The target is MqsA family antitoxin protein from a bacterial type II toxin-antitoxin system: MKCVVCKGGELAPGKTTVKVQRGETLVIIKDVPADVCQDCGEAYLDSNVAKKIEQQVEEAVARHTEIEILRYAA

The starting binder is an antibody Fv with a heavy and a light chain: VH: EVQLVESGGGLVQPGGSLRLSCAASGFTISEYRMNWVRQAPGKGLEWVGQILDKKKRGTTHYAESVKGRFTISRDDSKNSLYLQMNSLKTEDTAVYYCARGDTSPSGGFEYWGQGTTVTVSS VL: DIVMTQTPLSLSVTPGQPASISCKSSQSVVDKYGITYLNWVLQKPGQSPQRLIYELSTRSSGVPDRFSGSGSGTDFTLKISRVEAEDVGVYYCMQDFSQYTFGQGTKLEIK

The site comprises target loop residues C3 to G9 and a stretch of strand and loop from C37 to E42. The heavy chain meets target V5 to G8, D39, C40 and E42, largely through CDR-H2, while the light chain covers target V4 and K7. Numbering is sequential along each chain and follows no antibody scheme. Every structure and effect on binding here is computed, not measured.

Light F97, in CDR-L3, rests against target V4. Would you expect F97I to improve, impair or maintain binding? It is predicted to maintain it, so the starting binder remains the working design. Isoleucine only grazes target C3, V4 and K7, which suggests that the ring's contact contributes little.

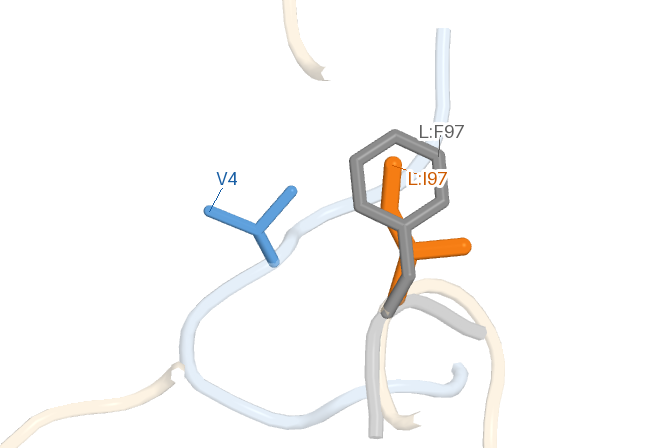
Light F97I is shown beside target V4, with the old side chain gray, the new one orange and the target blue. These views use one predicted model apiece and draw its polar contacts as dashes; the description keeps to bonds found in a majority of the models.

Light Y37, in CDR-L1, also lies against target V4. Where does the Y37F variant land relative to the working design? It is computed to be on par and is not kept. Phenylalanine preserves the contact, so the tyrosine hydroxyl seems dispensable.

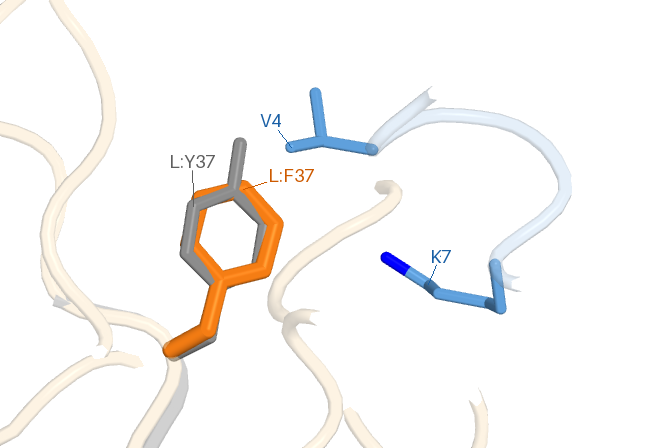
Light Y37F is shown with target V4 and K7.

Light F97Y adds a hydroxyl to the CDR-L3 ring touching target V4. Does it make the binder stickier? No, it is predicted to be about equally sticky, and phenylalanine stays. Tyrosine meets the same valine, whose nonpolar side chain offers a hydroxyl no partner.

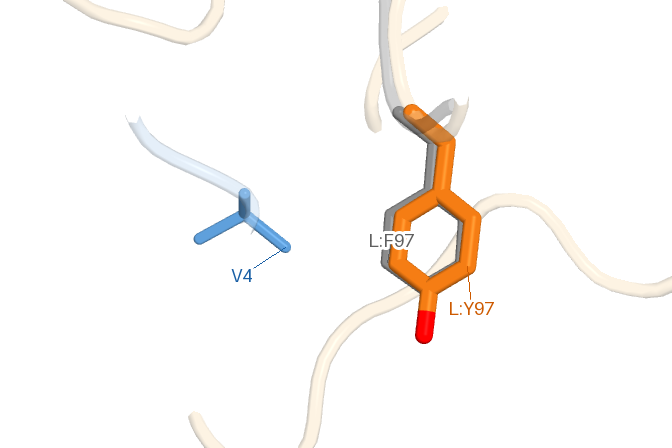
Light F97Y is shown next to target V4.

In CDR-H2, heavy K56 and R57 both touch target C40, and the lysine forms a salt bridge with target E42. Is heavy K56Y with R57K an improvement or a regression? Neither: modelled binding is on par, and the pair is set aside. Tyrosine contacts target V5, C40 and E42, hydrogen bonding to the last, while heavy K57 has no lasting contact. Light D96 now packs against target K7, and heavy R33 bonds to the target V5 backbone but sits near the like charge of K7. Gains and losses may cancel.

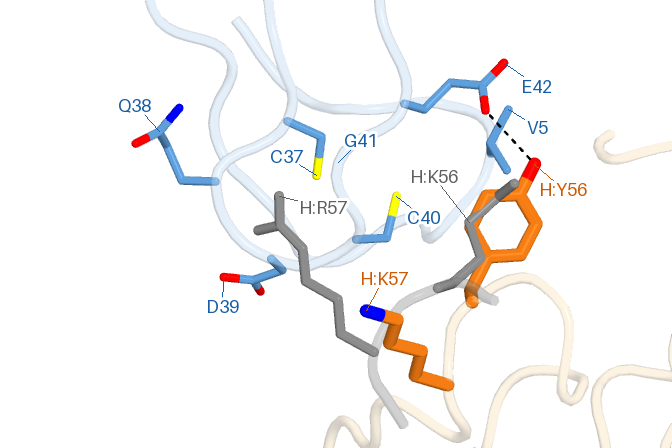
Heavy K56Y and R57K are shown with target V5 and C37 through E42.

Heavy K56H replaces only the lysine that touches target C40 and pairs with E42. Is binding likely to improve, suffer or hold? It is predicted to improve, and this becomes the working design. Histidine lies against target V5 and C40 and hydrogen bonds to E42. Heavy T59 also gains contact with target C40, and light D96 packs against target K7. A compact polar ring may suit a spot where nonpolar side chains border a carboxylate.

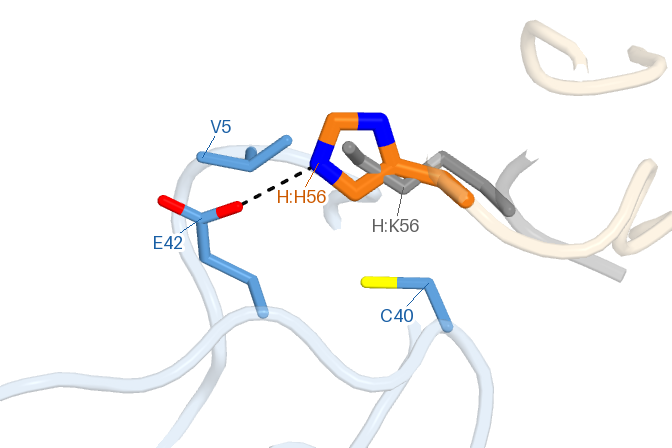
Heavy K56H is shown among target V5, C40 and E42.

Heavy H56K reverses that substitution beside target V5, C40 and E42, while light Q99G removes a CDR-L3 side chain where the backbone bonds to that of target K7. Where does this variant land? Its predicted binding falls below the working design's, so it is dropped. Glycine keeps the backbone bond, but lysine touches only target C40. Heavy T59 loses target C40, and heavy framework residue H61 loses target C6. Giving up histidine plausibly hurts, though glycine's flexibility may contribute.

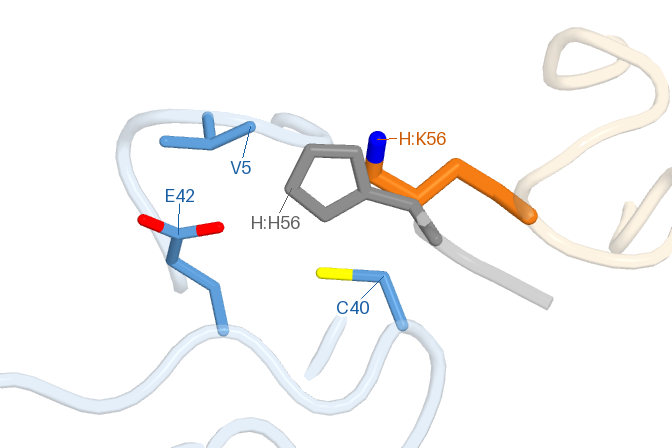
Heavy H56K is shown with target V5, C40 and E42.

Light S98, in CDR-L3, just brushes target K2 and K7. Does S98D make the binder stickier? No, it is modelled as less sticky, and serine stays. Aspartate forms a salt bridge with target K2, but heavy T59 loses contact with target C40. The new charge pair may not repay that loss and the cost of shedding water.

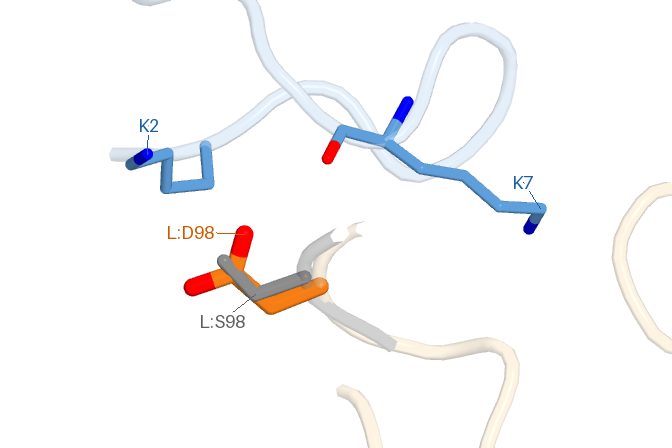
Light S98D is shown with target K2 and K7.

Light Y37F again removes the hydroxyl from a ring touching target V4, now with heavy H56 present. Is it an improvement or a regression? Neither, by prediction, and tyrosine remains. Both rings make the same contact.

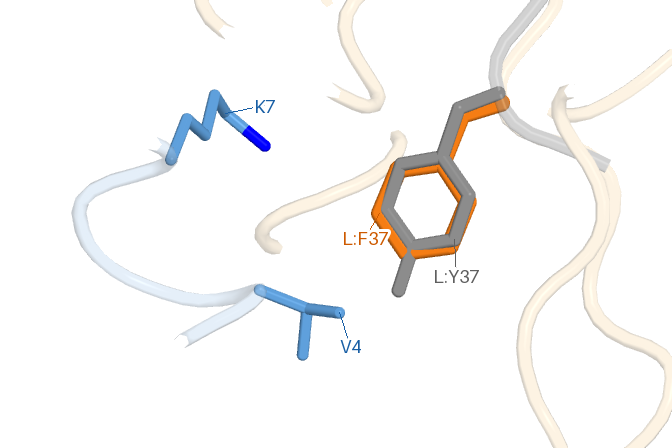
Light Y37F appears beside target V4 and K7.

Heavy H56 contacts target V5, C40 and E42, and light Y100, in CDR-L3, lies against target K7. Will heavy H56L with light Y100R improve, impair or maintain binding? The pair is predicted to impair it severely and is discarded. The binder has no reliable placement, so its contacts cannot be read. Leucine cannot hydrogen bond to target E42, and arginine could repel target K7, but neither can be singled out.

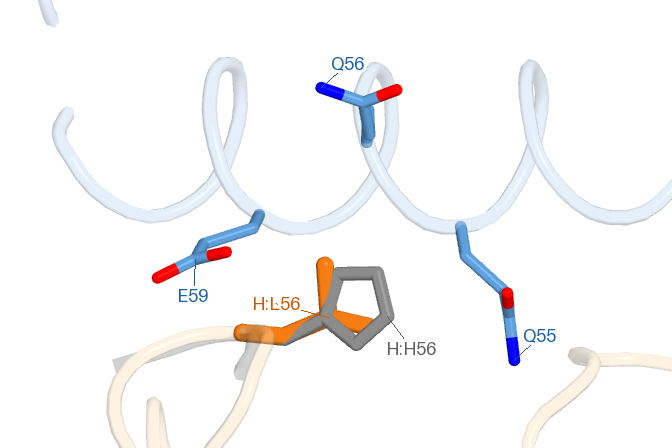
Heavy H56L is shown with target Q55, Q56 and E59, the old binder laid onto the new pose.

Light F97I again removes a ring from target V4, this time alongside heavy H56. Where does it land? It is computed to be level with the working design and is not adopted. Isoleucine again only skims target C3, V4 and K7, so the position appears tolerant.

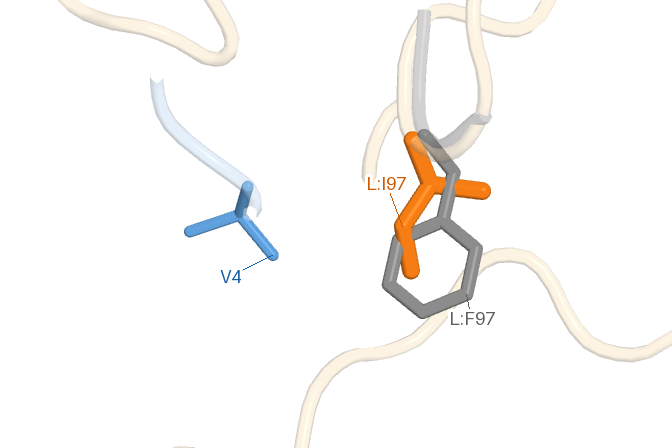
Light F97I appears next to target V4.

Heavy R57 leans on target C40. Does R57Y make the binder stickier? No, it is predicted to be far less sticky, and arginine stays. No dependable bound arrangement emerges, so contacts cannot explain the drop. A broad ring may fit poorly, or positive charge may matter near the acidic target D39 and E42; either would fit the earlier tolerance of lysine in a paired substitution.

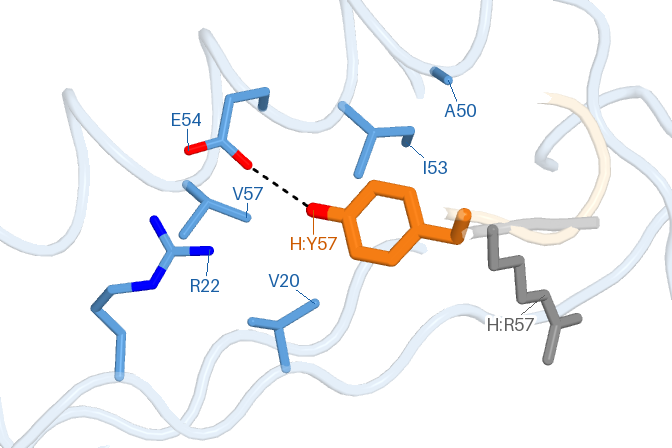
Heavy R57Y is shown with target V20, R22, A50, I53, E54 and V57, the old binder laid onto the new pose.

Heavy G58, in CDR-H2, makes no consistent contact with the target. Is G58S an improvement or a regression? It is an improvement in computed binding and joins the working design. Serine makes no consistent contact either, so the interface offers no direct explanation. Being less flexible than glycine, it may steady the loop carrying heavy H56, R57 and T59.

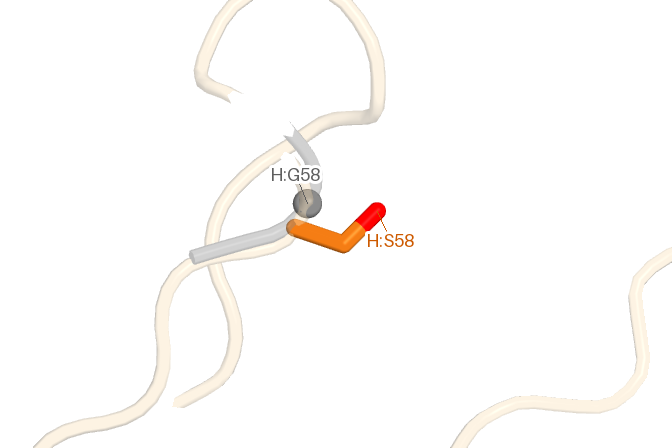
Heavy G58S is shown with no target residue close enough to draw.

Heavy H56 touches target V5 and C40 and hydrogen bonds to E42. Should H56R improve, impair or maintain binding? It is predicted to impair it, so histidine is retained. Arginine reaches the same residues and makes a salt bridge with target E42, so the contacts alone do not explain the loss. Its long, flexible side chain may cost more to hold in place than a ring.

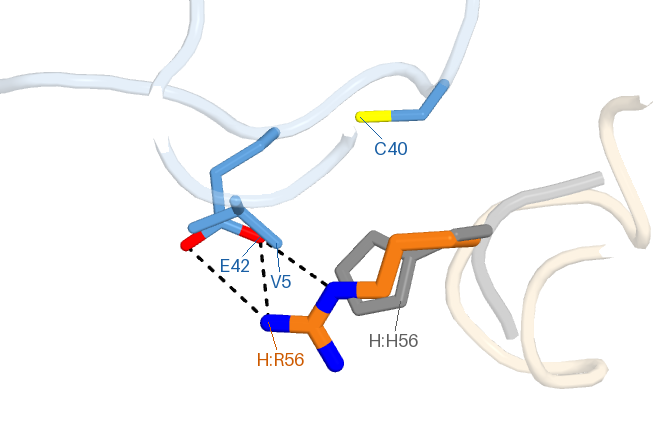
Heavy H56R is shown among target V5, C40 and E42.

Light D96, in CDR-L3, meets target K7 through packing and a backbone hydrogen bond. Where does the D96E variant land? Its modelled binding is on par, and aspartate stays. The longer glutamate keeps both contacts and adds a salt bridge to that lysine. Heavy R33 now lies near the same positive charge, perhaps offsetting the gain.

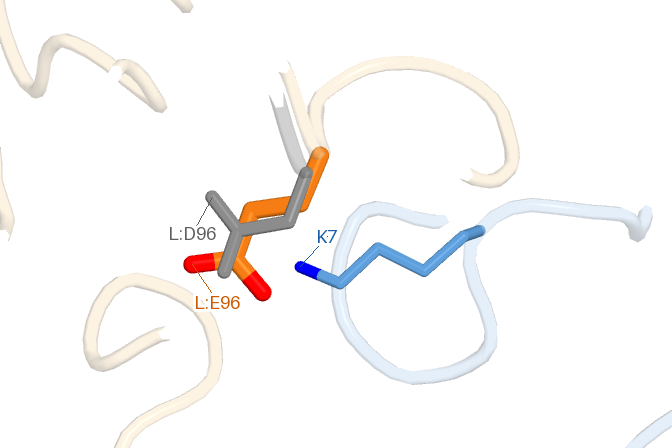
Light D96E is shown beside target K7.

With heavy S58 in place, light Y37 still rests on target V4. Does Y37F make this binder stickier? No, it is expected to be about equally sticky, and the working design is unchanged. The ring alone again seems sufficient for the contact.

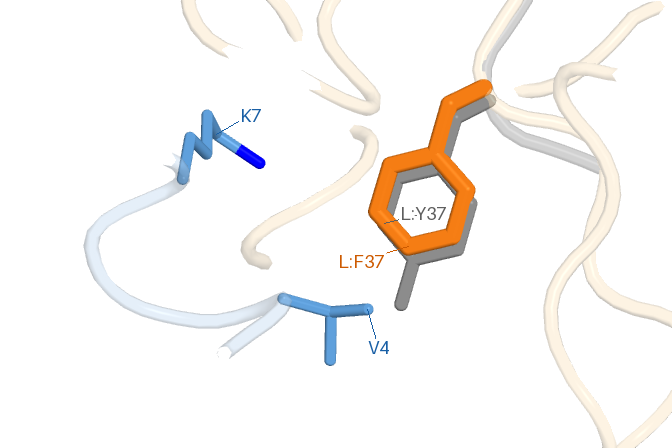
Light Y37F is drawn with target V4 and K7.

Heavy L52, in CDR-H2, touches target C6, and light Y37 touches target V4. Is heavy L52M with light Y37F an improvement or a regression? It is a predicted improvement, and both substitutions are carried forward. Methionine reaches target V5 as well as C6, and phenylalanine keeps V4, although heavy T59 loses its hydrogen bond to the target D39 backbone. Because light Y37F alone made little difference to the same design, methionine probably supplies the gain, its unbranched chain spreading over more nonpolar surface.

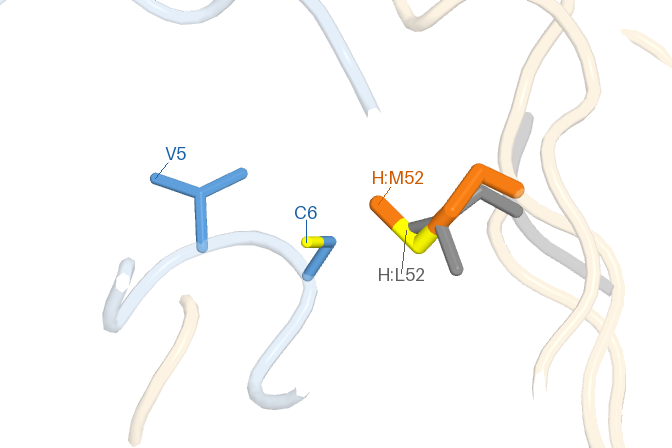
Heavy L52M is shown with target V5 and C6.

In this working design, light D96 retains its packing and backbone bond with target K7. Will D96E improve, impair or maintain binding? It is predicted to maintain it and is not kept. Glutamate makes the same contacts, this time without a salt bridge, so its extra length seems to offer little.

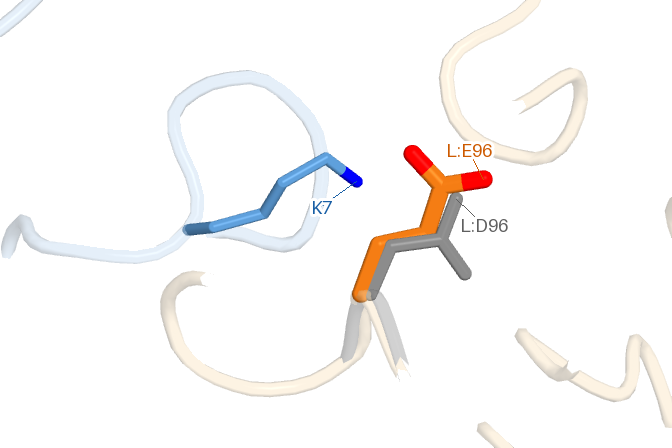
Light D96E appears with target K7.

Heavy P105, in CDR-H3, sits against target V5, and both it and light Q99 hydrogen bond to target K7 through their backbones. Where does heavy P105L with light Q99D land? It falls below the working design in computed binding and is dropped. Those contacts all survive, but light D96 no longer packs against target K7. Losing proline's rigidity or adding a negative charge near light D96 could shift the loops, and the two effects cannot be separated.

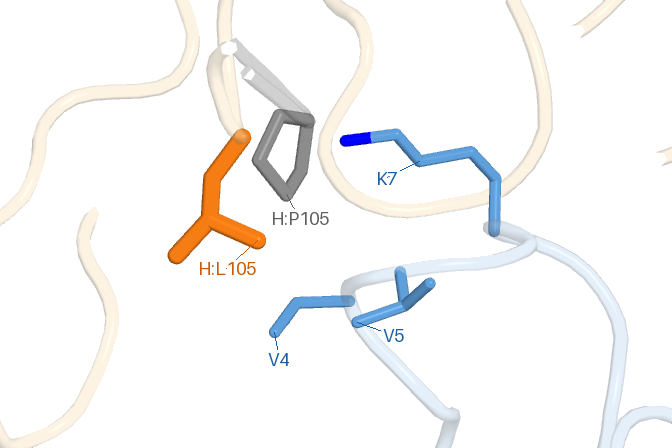
Heavy P105L is shown with target V4, V5 and K7.

The best design overall carries heavy L52M, K56H and G58S with light Y37F: VH: EVQLVESGGGLVQPGGSLRLSCAASGFTISEYRMNWVRQAPGKGLEWVGQIMDKKHRSTTHYAESVKGRFTISRDDSKNSLYLQMNSLKTEDTAVYYCARGDTSPSGGFEYWGQGTTVTVSS VL: DIVMTQTPLSLSVTPGQPASISCKSSQSVVDKYGITFLNWVLQKPGQSPQRLIYELSTRSSGVPDRFSGSGSGTDFTLKISRVEAEDVGVYYCMQDFSQYTFGQGTKLEIK

It is predicted to bind far better than the starting binder, with moderate confidence in the modelled interface.

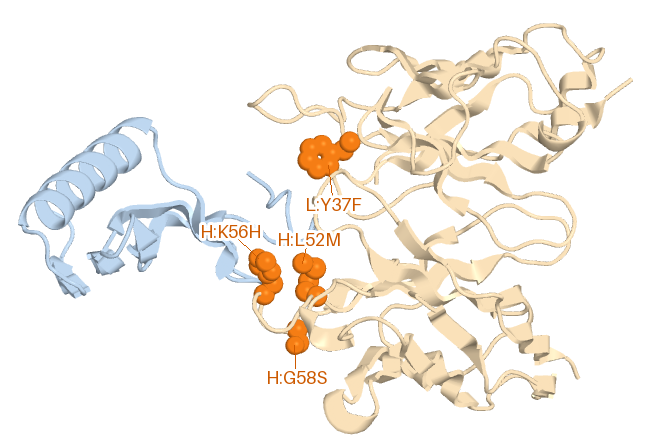
The whole final complex is shown with the target pale blue, the binder pale orange and the side chains that differ from the start as orange spheres.

Against this target, the predictions favor a CDR-H2 that covers target V5, C6 and C40 while offering a hydrogen bond to E42. That means flexible, nonpolar methionine at heavy 52, compact, polar histidine at heavy 56, arginine retained at heavy 57, and serine over glycine at heavy 58. Around them, heavy R33 and Q50 bond to the backbone of target V5 and C6 respectively, heavy T59 rests on target D39 and C40, and heavy H61 bonds to target D39. Target K7 is held by heavy P105 and light D96, Q99 and Y100. The positions over target V4 are more forgiving, with light 37 accepting phenylalanine or tyrosine and light 97 accepting isoleucine as well.

The predictions disfavor long, positively charged side chains at heavy 56, aspartate at light 98 and especially tyrosine at heavy 57. They also warn against heavy H56L with light Y100R and heavy P105L with light Q99D, each tested only as a pair. No variant that adds a salt bridge improves predicted binding; the gains come with broader packing around target V5 and, possibly, a steadier loop.